An arginine juts from a helix of the flagellar secretion chaperone FliS, setting a positive charge beside a patch of nonpolar side chains and glycines. Here that surface, on FliS from Gammaproteobacteria, is the target of an 83-residue helical minibinder. All structures and binding outcomes below are computed predictions rather than laboratory measurements.

Target: MSKKDPKTMYRASALDSYSKVDVETKTAVQNPHHLISLLFEKGCVLLRQSTEQLKRDDSDGFYKSTSHAMQIVVGLRGILDIENGGDLAAQLYETYTAIGLSLSKARNEKDLVAIEKLYTALNELRDGWEAIK

Starting binder: MPSEFDAFDEAREEWAEADGLTPQQAARRQALFMFVRDLLGLDPDEPLPEDLTREEVAELFEARGVDNAEEFWRDYEAWRASR

Predicted starting complex, target first:
């Protein structure tokens, strides 16, 4: 299996990592696809909102929005089935961890450029997830 | 280096342990609870009201076109009963 495009790999792998966990472990529990979509959408909104808050010197709003976004990323990471999702679930886990730690750093430094890069990263993951439907 | 990001993970683990949830179940419940707090205009760290009705929840989710109302309701009832 050849890996030629990281974005394409994330789209296919993300579906397998989440779908496999929900189908196998909780037949009475609904497919998490919609929940994951909610988390991506809210995370992206919060990061966009935080850049606007920072631009207008709304420090309280900025800290609240970025704190909320970090909780979203913890949720995305926590839903992964590490035990049964194979190497791709582990790769996604590391990706979410990197996003979360970078967000914590950008928050502490009020680094607008870093926040914008994190928005782009999360939005690319969201686009891949939504394409799977 | 410990971060605010790591602190959220630790709080989630305490919550999971108290209610006998797997880490994945706890993460899903946390995500749904955060979503409902947002719909109700609450801060992310505010507790959910203990007096929500199934009908109110269904209306909140329907207004947003979201179909996870029954999953939330099941988790909410379990959470409320354990408090």
């Amino acid at each position: 299996m050849s890996k030629k495009d990281p974005k394409t790999m994330y789209r296919a792998s993300a579906l397998d990592s989440y779908s496999k966990v929900d189908v196998e472990t909780k037949t009475a529990v609904q497919n998490p696809h919609h929940l994951i979509s909610l988390l991506f959408e809210k995370g992206c909104v919060l990061l966009r909102q935080s850049t606007e808050q920072l631009k207008r010197d709304d420090s309280d709003g900025f800290y609240k929005s970025t704190s909320h976004a970090m909780q979203i990323v913890v949720g995305l990471r926590g839903i992964l089935d590490i035990e049964n999702g194979g190497d791709l679930a582990a790769q996604l886990y590391e990706t979410y961890t990197a996003i979360g730690l970078s967000l914590s750093k950008a928050r502490n430094e009020k680094d607008l450029v870093a926040i914008e890069k994190l928005y782009t990263a999360l939005n690319e993951l969201r686009d891949g997830w939504e394409a799977i439907k | 280096m410990p971060s605010e990001f790591d602190a959220f993970d630790e709080a989630r683990e305490e919550w999971a342990e108290a209610d006998g949830l797997t880490p994945q179940q706890a993460a899903r419940r946390q995500a749904l609870f955060m979503f409902v707090r947002d719909l109700l205009g609450l801060d992310p760290d505010e507790p959910l009201p203990e007096d929500l009705t199934r009908e109110e929840v269904a209306e909140l989710f329907e207004a947003r076109g979201v179909d996870n109302a029954e999953e939330f309701w099941r988790d909410y009832e379990a959470w409320r009963a354990s408090r």

The arginine is the target's R77. Every mutation is in the binder and is made on the best design so far.

## Round 1: Position 5

F5->A is predicted to be unfavorable for binding. In the binder's first helix, F5 lies against the target's M70, V73, V74, R77, T97, G100 and L101. With alanine, no reliable pose emerges, probably because a methyl group cannot fill the ring's space. F5 stays.

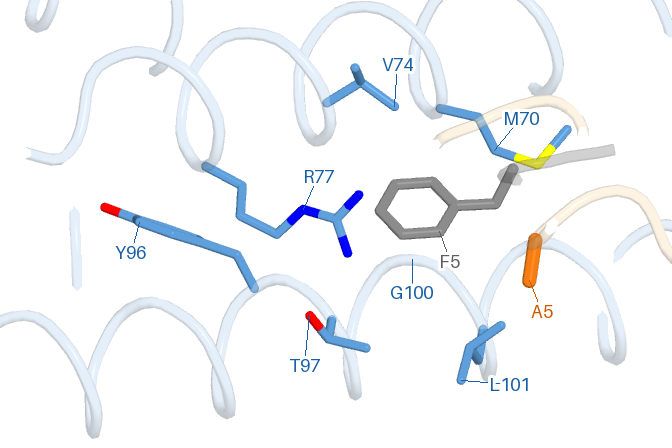
F5->A overlaid on the earlier pose near target M70, V74 and L101, with the old side chain gray, the new one orange and target residues blue. Only one of the repeated predictions is pictured each time, with dashes for its possible hydrogen bonds; the text follows the consensus of the predictions, so the two can differ.

## Round 2: Position 27

A27->G improves predicted binding. The second-helix alanine rests on the target's G78 and I79, whereas glycine only grazes G78. Losing the methyl may let the helices settle differently: binder A31 now meets target G75 instead of L39, which binder M34 picks up. G27 is carried forward.

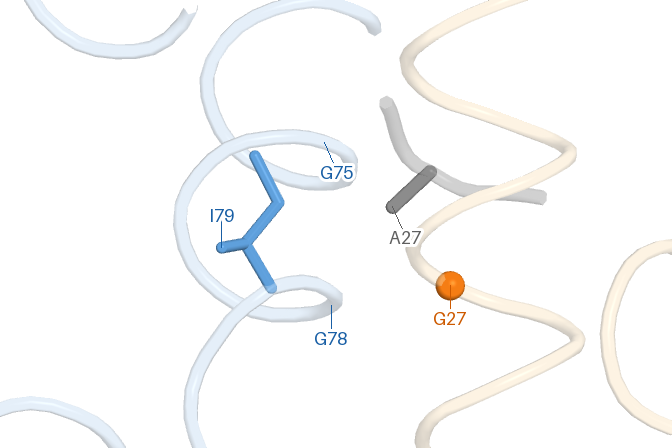
A27->G beside target G75, G78 and I79.

## Round 3: Positions 12 and 66

After R12->W/V66->I, the binder is expected to hold the target far more loosely than the best design so far. Binder R12 sits near the like-charged target R77, and loop residue V66 touches target L35. Despite removing that apparent repulsion, the variant has no dependable pose. Either larger side chain may crowd the fit, and neither is kept.

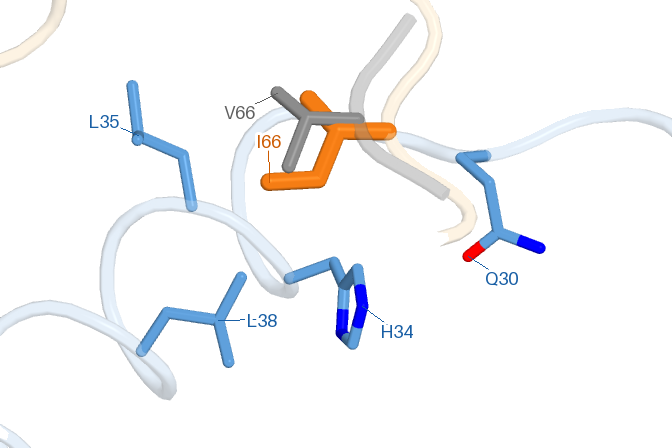
V66->I near target H34, L35 and L38.

## Round 4: Positions 4 and 8

E4->M/F8->Y appears to impair binding in the model. Methionine keeps contact with target M70 and adds G100, but gives up glutamate's salt bridge to R107 and hydrogen bond to S104. The pose shifts, and both aromatic rings, binder F5 and Y8, lose target M70. Either loss could matter, and the pair is dropped.

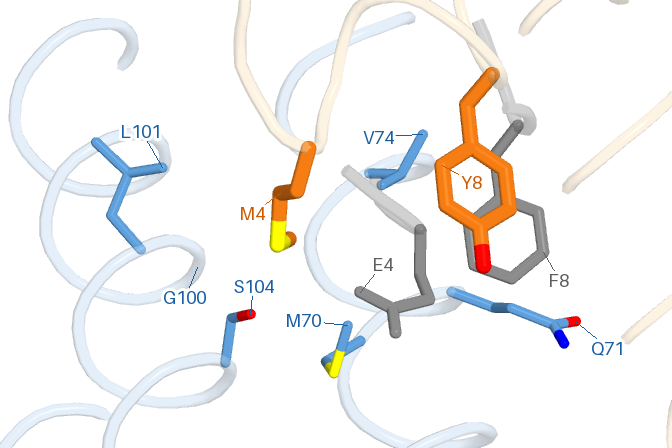
E4->M/F8->Y near target M70, Q71 and V74, with the old binder overlaid on the new pose.

## Round 5: Positions 7 and 62

For A7->R/E62->R, the prediction is favorable. These positions, in the first and third helices, make no steady target contact before or after, so the contacts do not explain the gain. Both arginines are carried forward.

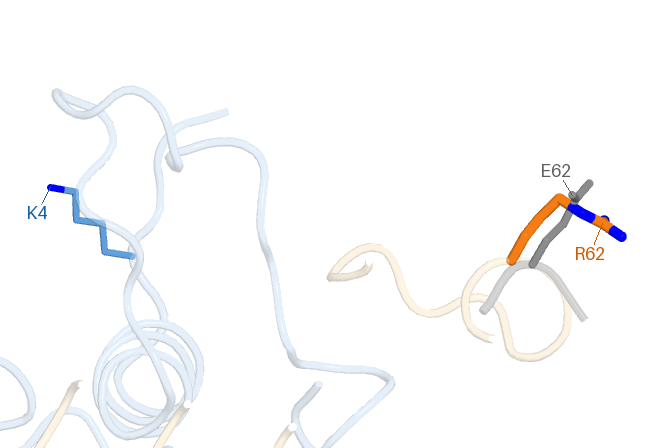
E62->R shown with target K4.

## Round 6: Positions 4, 9 and 24

E4->V/D9->E/Q24->R is judged strongly unfavorable for computed binding. Beforehand, binder E4 touches target M70, D9 pairs with target R77, and Q24 brushes the target loop around L80. The variant finds no convincing pose, leaving the cause unresolved, and is discarded.

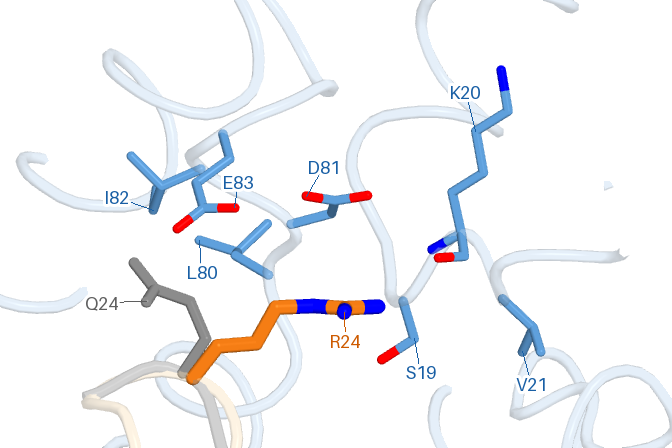
Q24->R overlaid on the earlier pose near target L80, D81 and E83.

## Round 7: Positions 5, 31 and 68

F5->Y/A31->E/N68->Y greatly weakens predicted binding. Binder F5 occupies its largely nonpolar patch, A31 fits against target G75 and I79, and loop residue N68 skims target L35. No credible pose remains. Burying a hydroxyl or carboxylate could be costly, though neither is tested alone. None is retained.

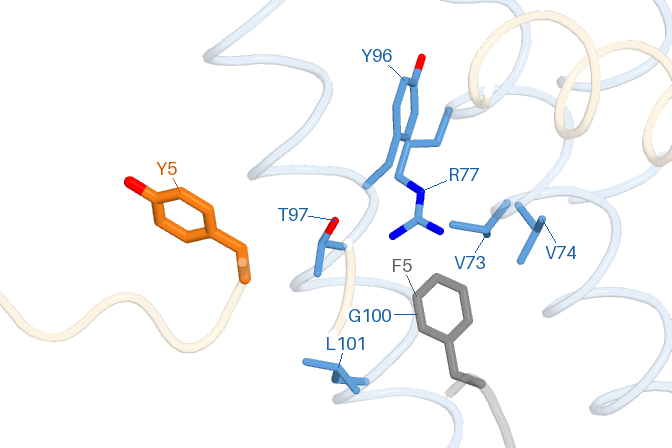
F5->Y overlaid on the earlier pose among target V73, V74, T97 and L101.

## Round 8: Positions 4 and 34

With E4->V/M34->A, the modelled hold is much looser than that of the best design so far. Valine still touches target M70 and adds a backbone hydrogen bond to S104. Binder M34 lies against target L39, Q71 and I72, while alanine hardly reaches that surface. Lost packing or lost charge could be responsible. The pair is set aside.

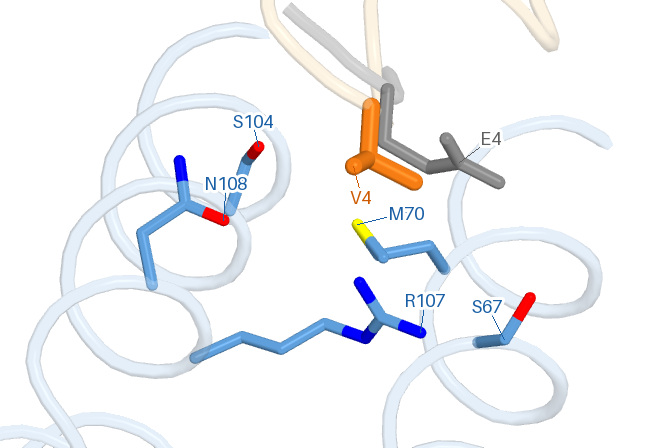
E4->V near target M70, S104 and R107.

## Round 9: Positions 9 and 37

D9->E/R37->Y appears to impair modelled binding severely. Glutamate preserves the salt bridge to target R77. In the second helix, tyrosine forfeits arginine's hydrogen bond to target Q71 and finds no steady partner, while binder F8 and A31 lose target V74 and G75, respectively. These losses may explain the decline, and the variant is dropped.

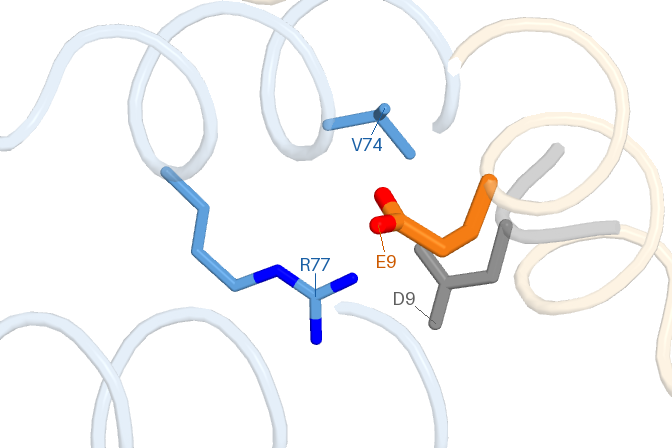
D9->E beside target V74 and R77.

## Round 10: Positions 9, 34 and 37

For D9->E/M34->A/R37->Y, the prediction is strongly favorable. Binder E9 maintains the bridge to target R77. A34 has a smaller footprint than methionine, but both it and Y37 now rest on target Q71, and binder E4 gains contact with target S67 and R107.

Only M34->A separates this variant from round 9, so it is decisive in this setting. Removing methionine plausibly makes room for the tyrosine one helical turn away, an opportunity absent in round 8. All three mutations are carried forward.

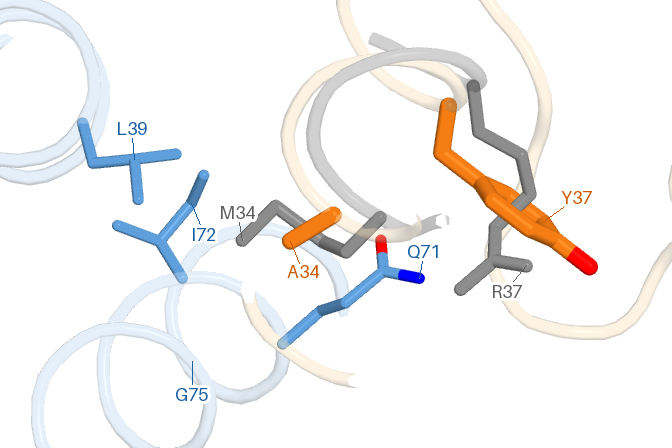
M34->A/R37->Y near target L39, Q71 and I72.

## Round 11: Positions 5 and 28

F5->E/R28->K is predicted to be strongly unfavorable. Glutamate puts a charge where the ring meets target M70, V74 and L101. Binder R28 bonds to target G78 backbone to backbone, which lysine could in principle also do. No reliable pose survives, and round 1 makes loss of the ring the likelier cause. Both are rejected.

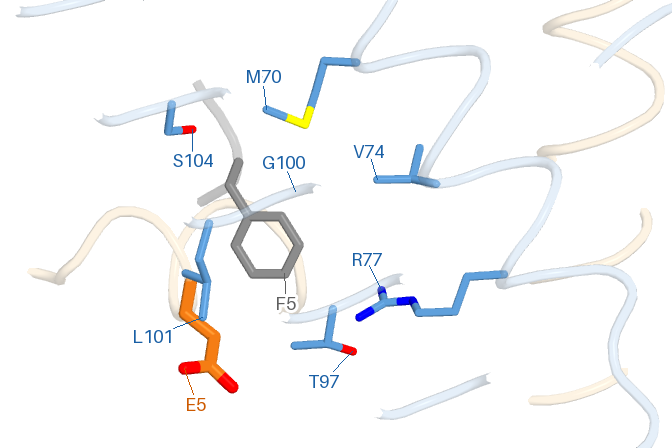
F5->E overlaid on the earlier pose near target M70, V74 and L101.

## Round 12: Positions 24, 33 and 35

Q24->R/F33->H/F35->E sharply weakens computed binding. Along the binder's second helix, Q24 hydrogen-bonds to target D81, F33 grazes Q71, and F35 covers the target's L35 and L38. The variant has no dependable pose. A carboxylate would suit those leucines poorly, but Q24->R also features in the decline of round 6. None is kept.

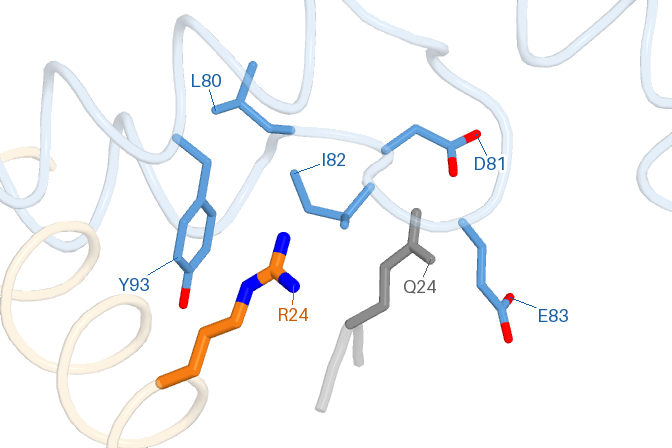
Q24->R overlaid on the earlier pose near target D81 and E83.

## Round 13: Positions 34 and 44

After A34->V/P44->E, the predicted grip is far looser than that of the best design so far. Valine adds contact with target I72. The loop proline lies against target S67, H68 and Q71, and glutamate trades this for a hydrogen bond to S67. The pose shifts, and binder E4, F5 and R7 each lose a contact, suggesting the disturbance spreads. The pair is discarded.

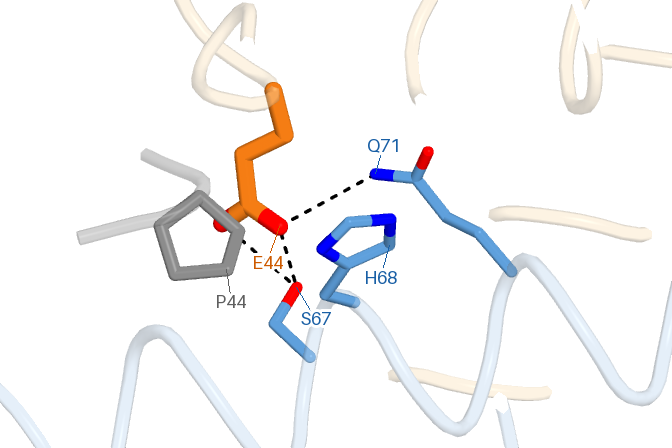
P44->E beside target S67, H68 and Q71.

## Round 14: Positions 32 and 34

L32->M/A34->V appears to impair binding greatly in the model. Methionine meets target L35 more fully than leucine does, and valine again reaches I72. However, binder E4 loses target S67 and R107, and F5 trades M70 for T97. Extra bulk on the second helix may unseat the first. Neither mutation stays.

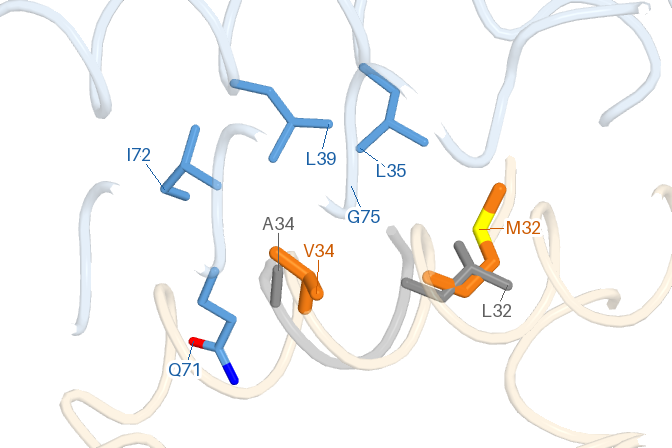
L32->M/A34->V near target L35, Q71 and I72.

## Round 15: Position 44

For P44->E alone, the prediction is strongly unfavorable. Glutamate touches and hydrogen-bonds to target S67 but lets go of H68 and Q71. A new salt bridge from binder D43 to target K64 does not compensate. Proline's compact ring and rigid backbone probably seat this loop better, and P44 remains.

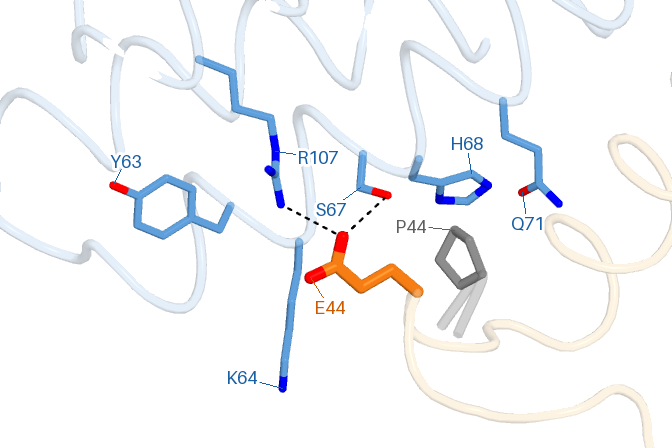
P44->E near target K64, S67, H68 and Q71.

## Round 16: Positions 31 and 34

A31->N/A34->G is called strongly unfavorable for predicted binding. The two alanines face target G75 and I79, and Q71, respectively, and without them no convincing pose emerges. Asparagine may be too large and polar here, while glycine removes a methyl and may loosen the helix. Both alanines stay.

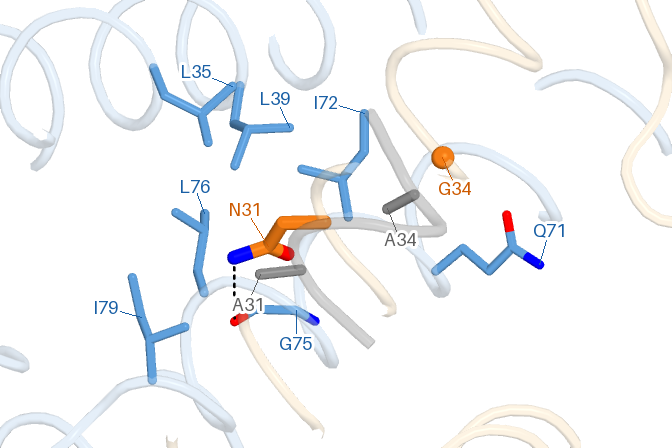
A31->N/A34->G near target Q71, G75 and I79.

## Round 17: Positions 31, 37 and 38

A31->G/Y37->R/D38->E greatly weakens predicted binding. Glycine only skims target G75 and I79, and arginine replaces ring packing on Q71 with a hydrogen bond. Glutamate keeps aspartate's salt bridge to target K42 and hydrogen-bonds to H68. The pose shifts, suggesting that the new polar bonds cannot replace the lost packing. The variant is dropped.

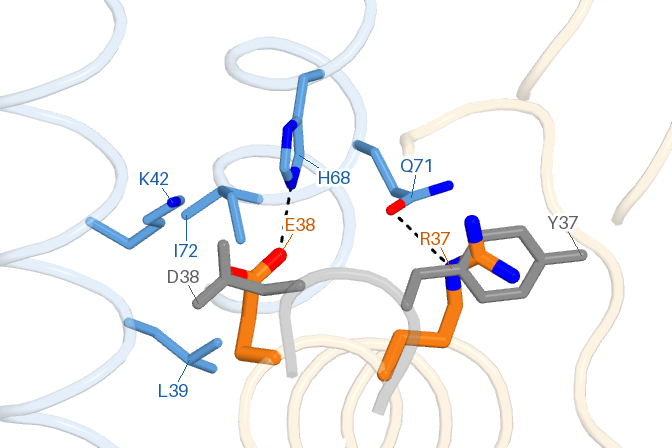
Y37->R/D38->E near target K42, H68 and Q71.

## What the target favors

The best design overall comes from round 10 and carries A7->R/D9->E/A27->G/M34->A/R37->Y/E62->R. It is predicted to bind far better than the start, with a confidently modelled interface.

Final binder: MPSEFDRFEEAREEWAEADGLTPQQAGRRQALFAFVYDLLGLDPDEPLPEDLTREEVAELFRARGVDNAEEFWRDYEAWRASR

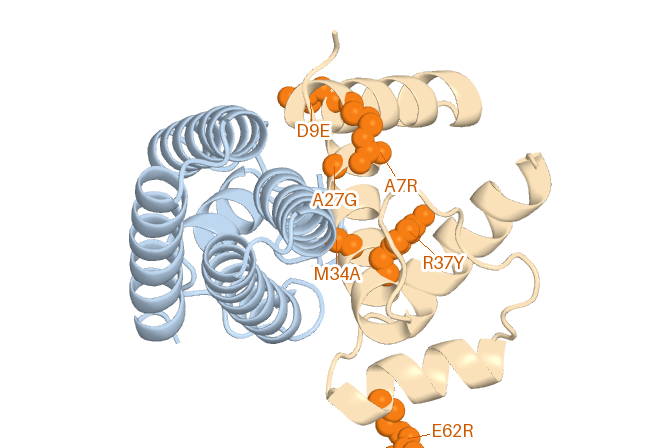
The final complex, with the target pale blue, the binder pale orange and side chains that differ from the start as orange spheres.

The predictions favor phenylalanine at binder position 5 against target M70, V74 and L101, and proline at 44 against S67, H68 and Q71. Along the second helix they favor small residues: glycine at 27 by target G78, alanine at 31 against G75 and I79, and alanine at 34 when Y37 joins it on Q71.

Less directly tested are binder F8 on target M70, Q71 and V74, binder F35 on target L35 and L38, and the acids at 4, 9 and 38 that pair with target R107, R77 and K42. The predictions argue against shrinking F5 or trading P44 for glutamate. More tentatively, they discourage polar groups on the nonpolar patches, any departure from alanine at 31, and valine or glycine at 34.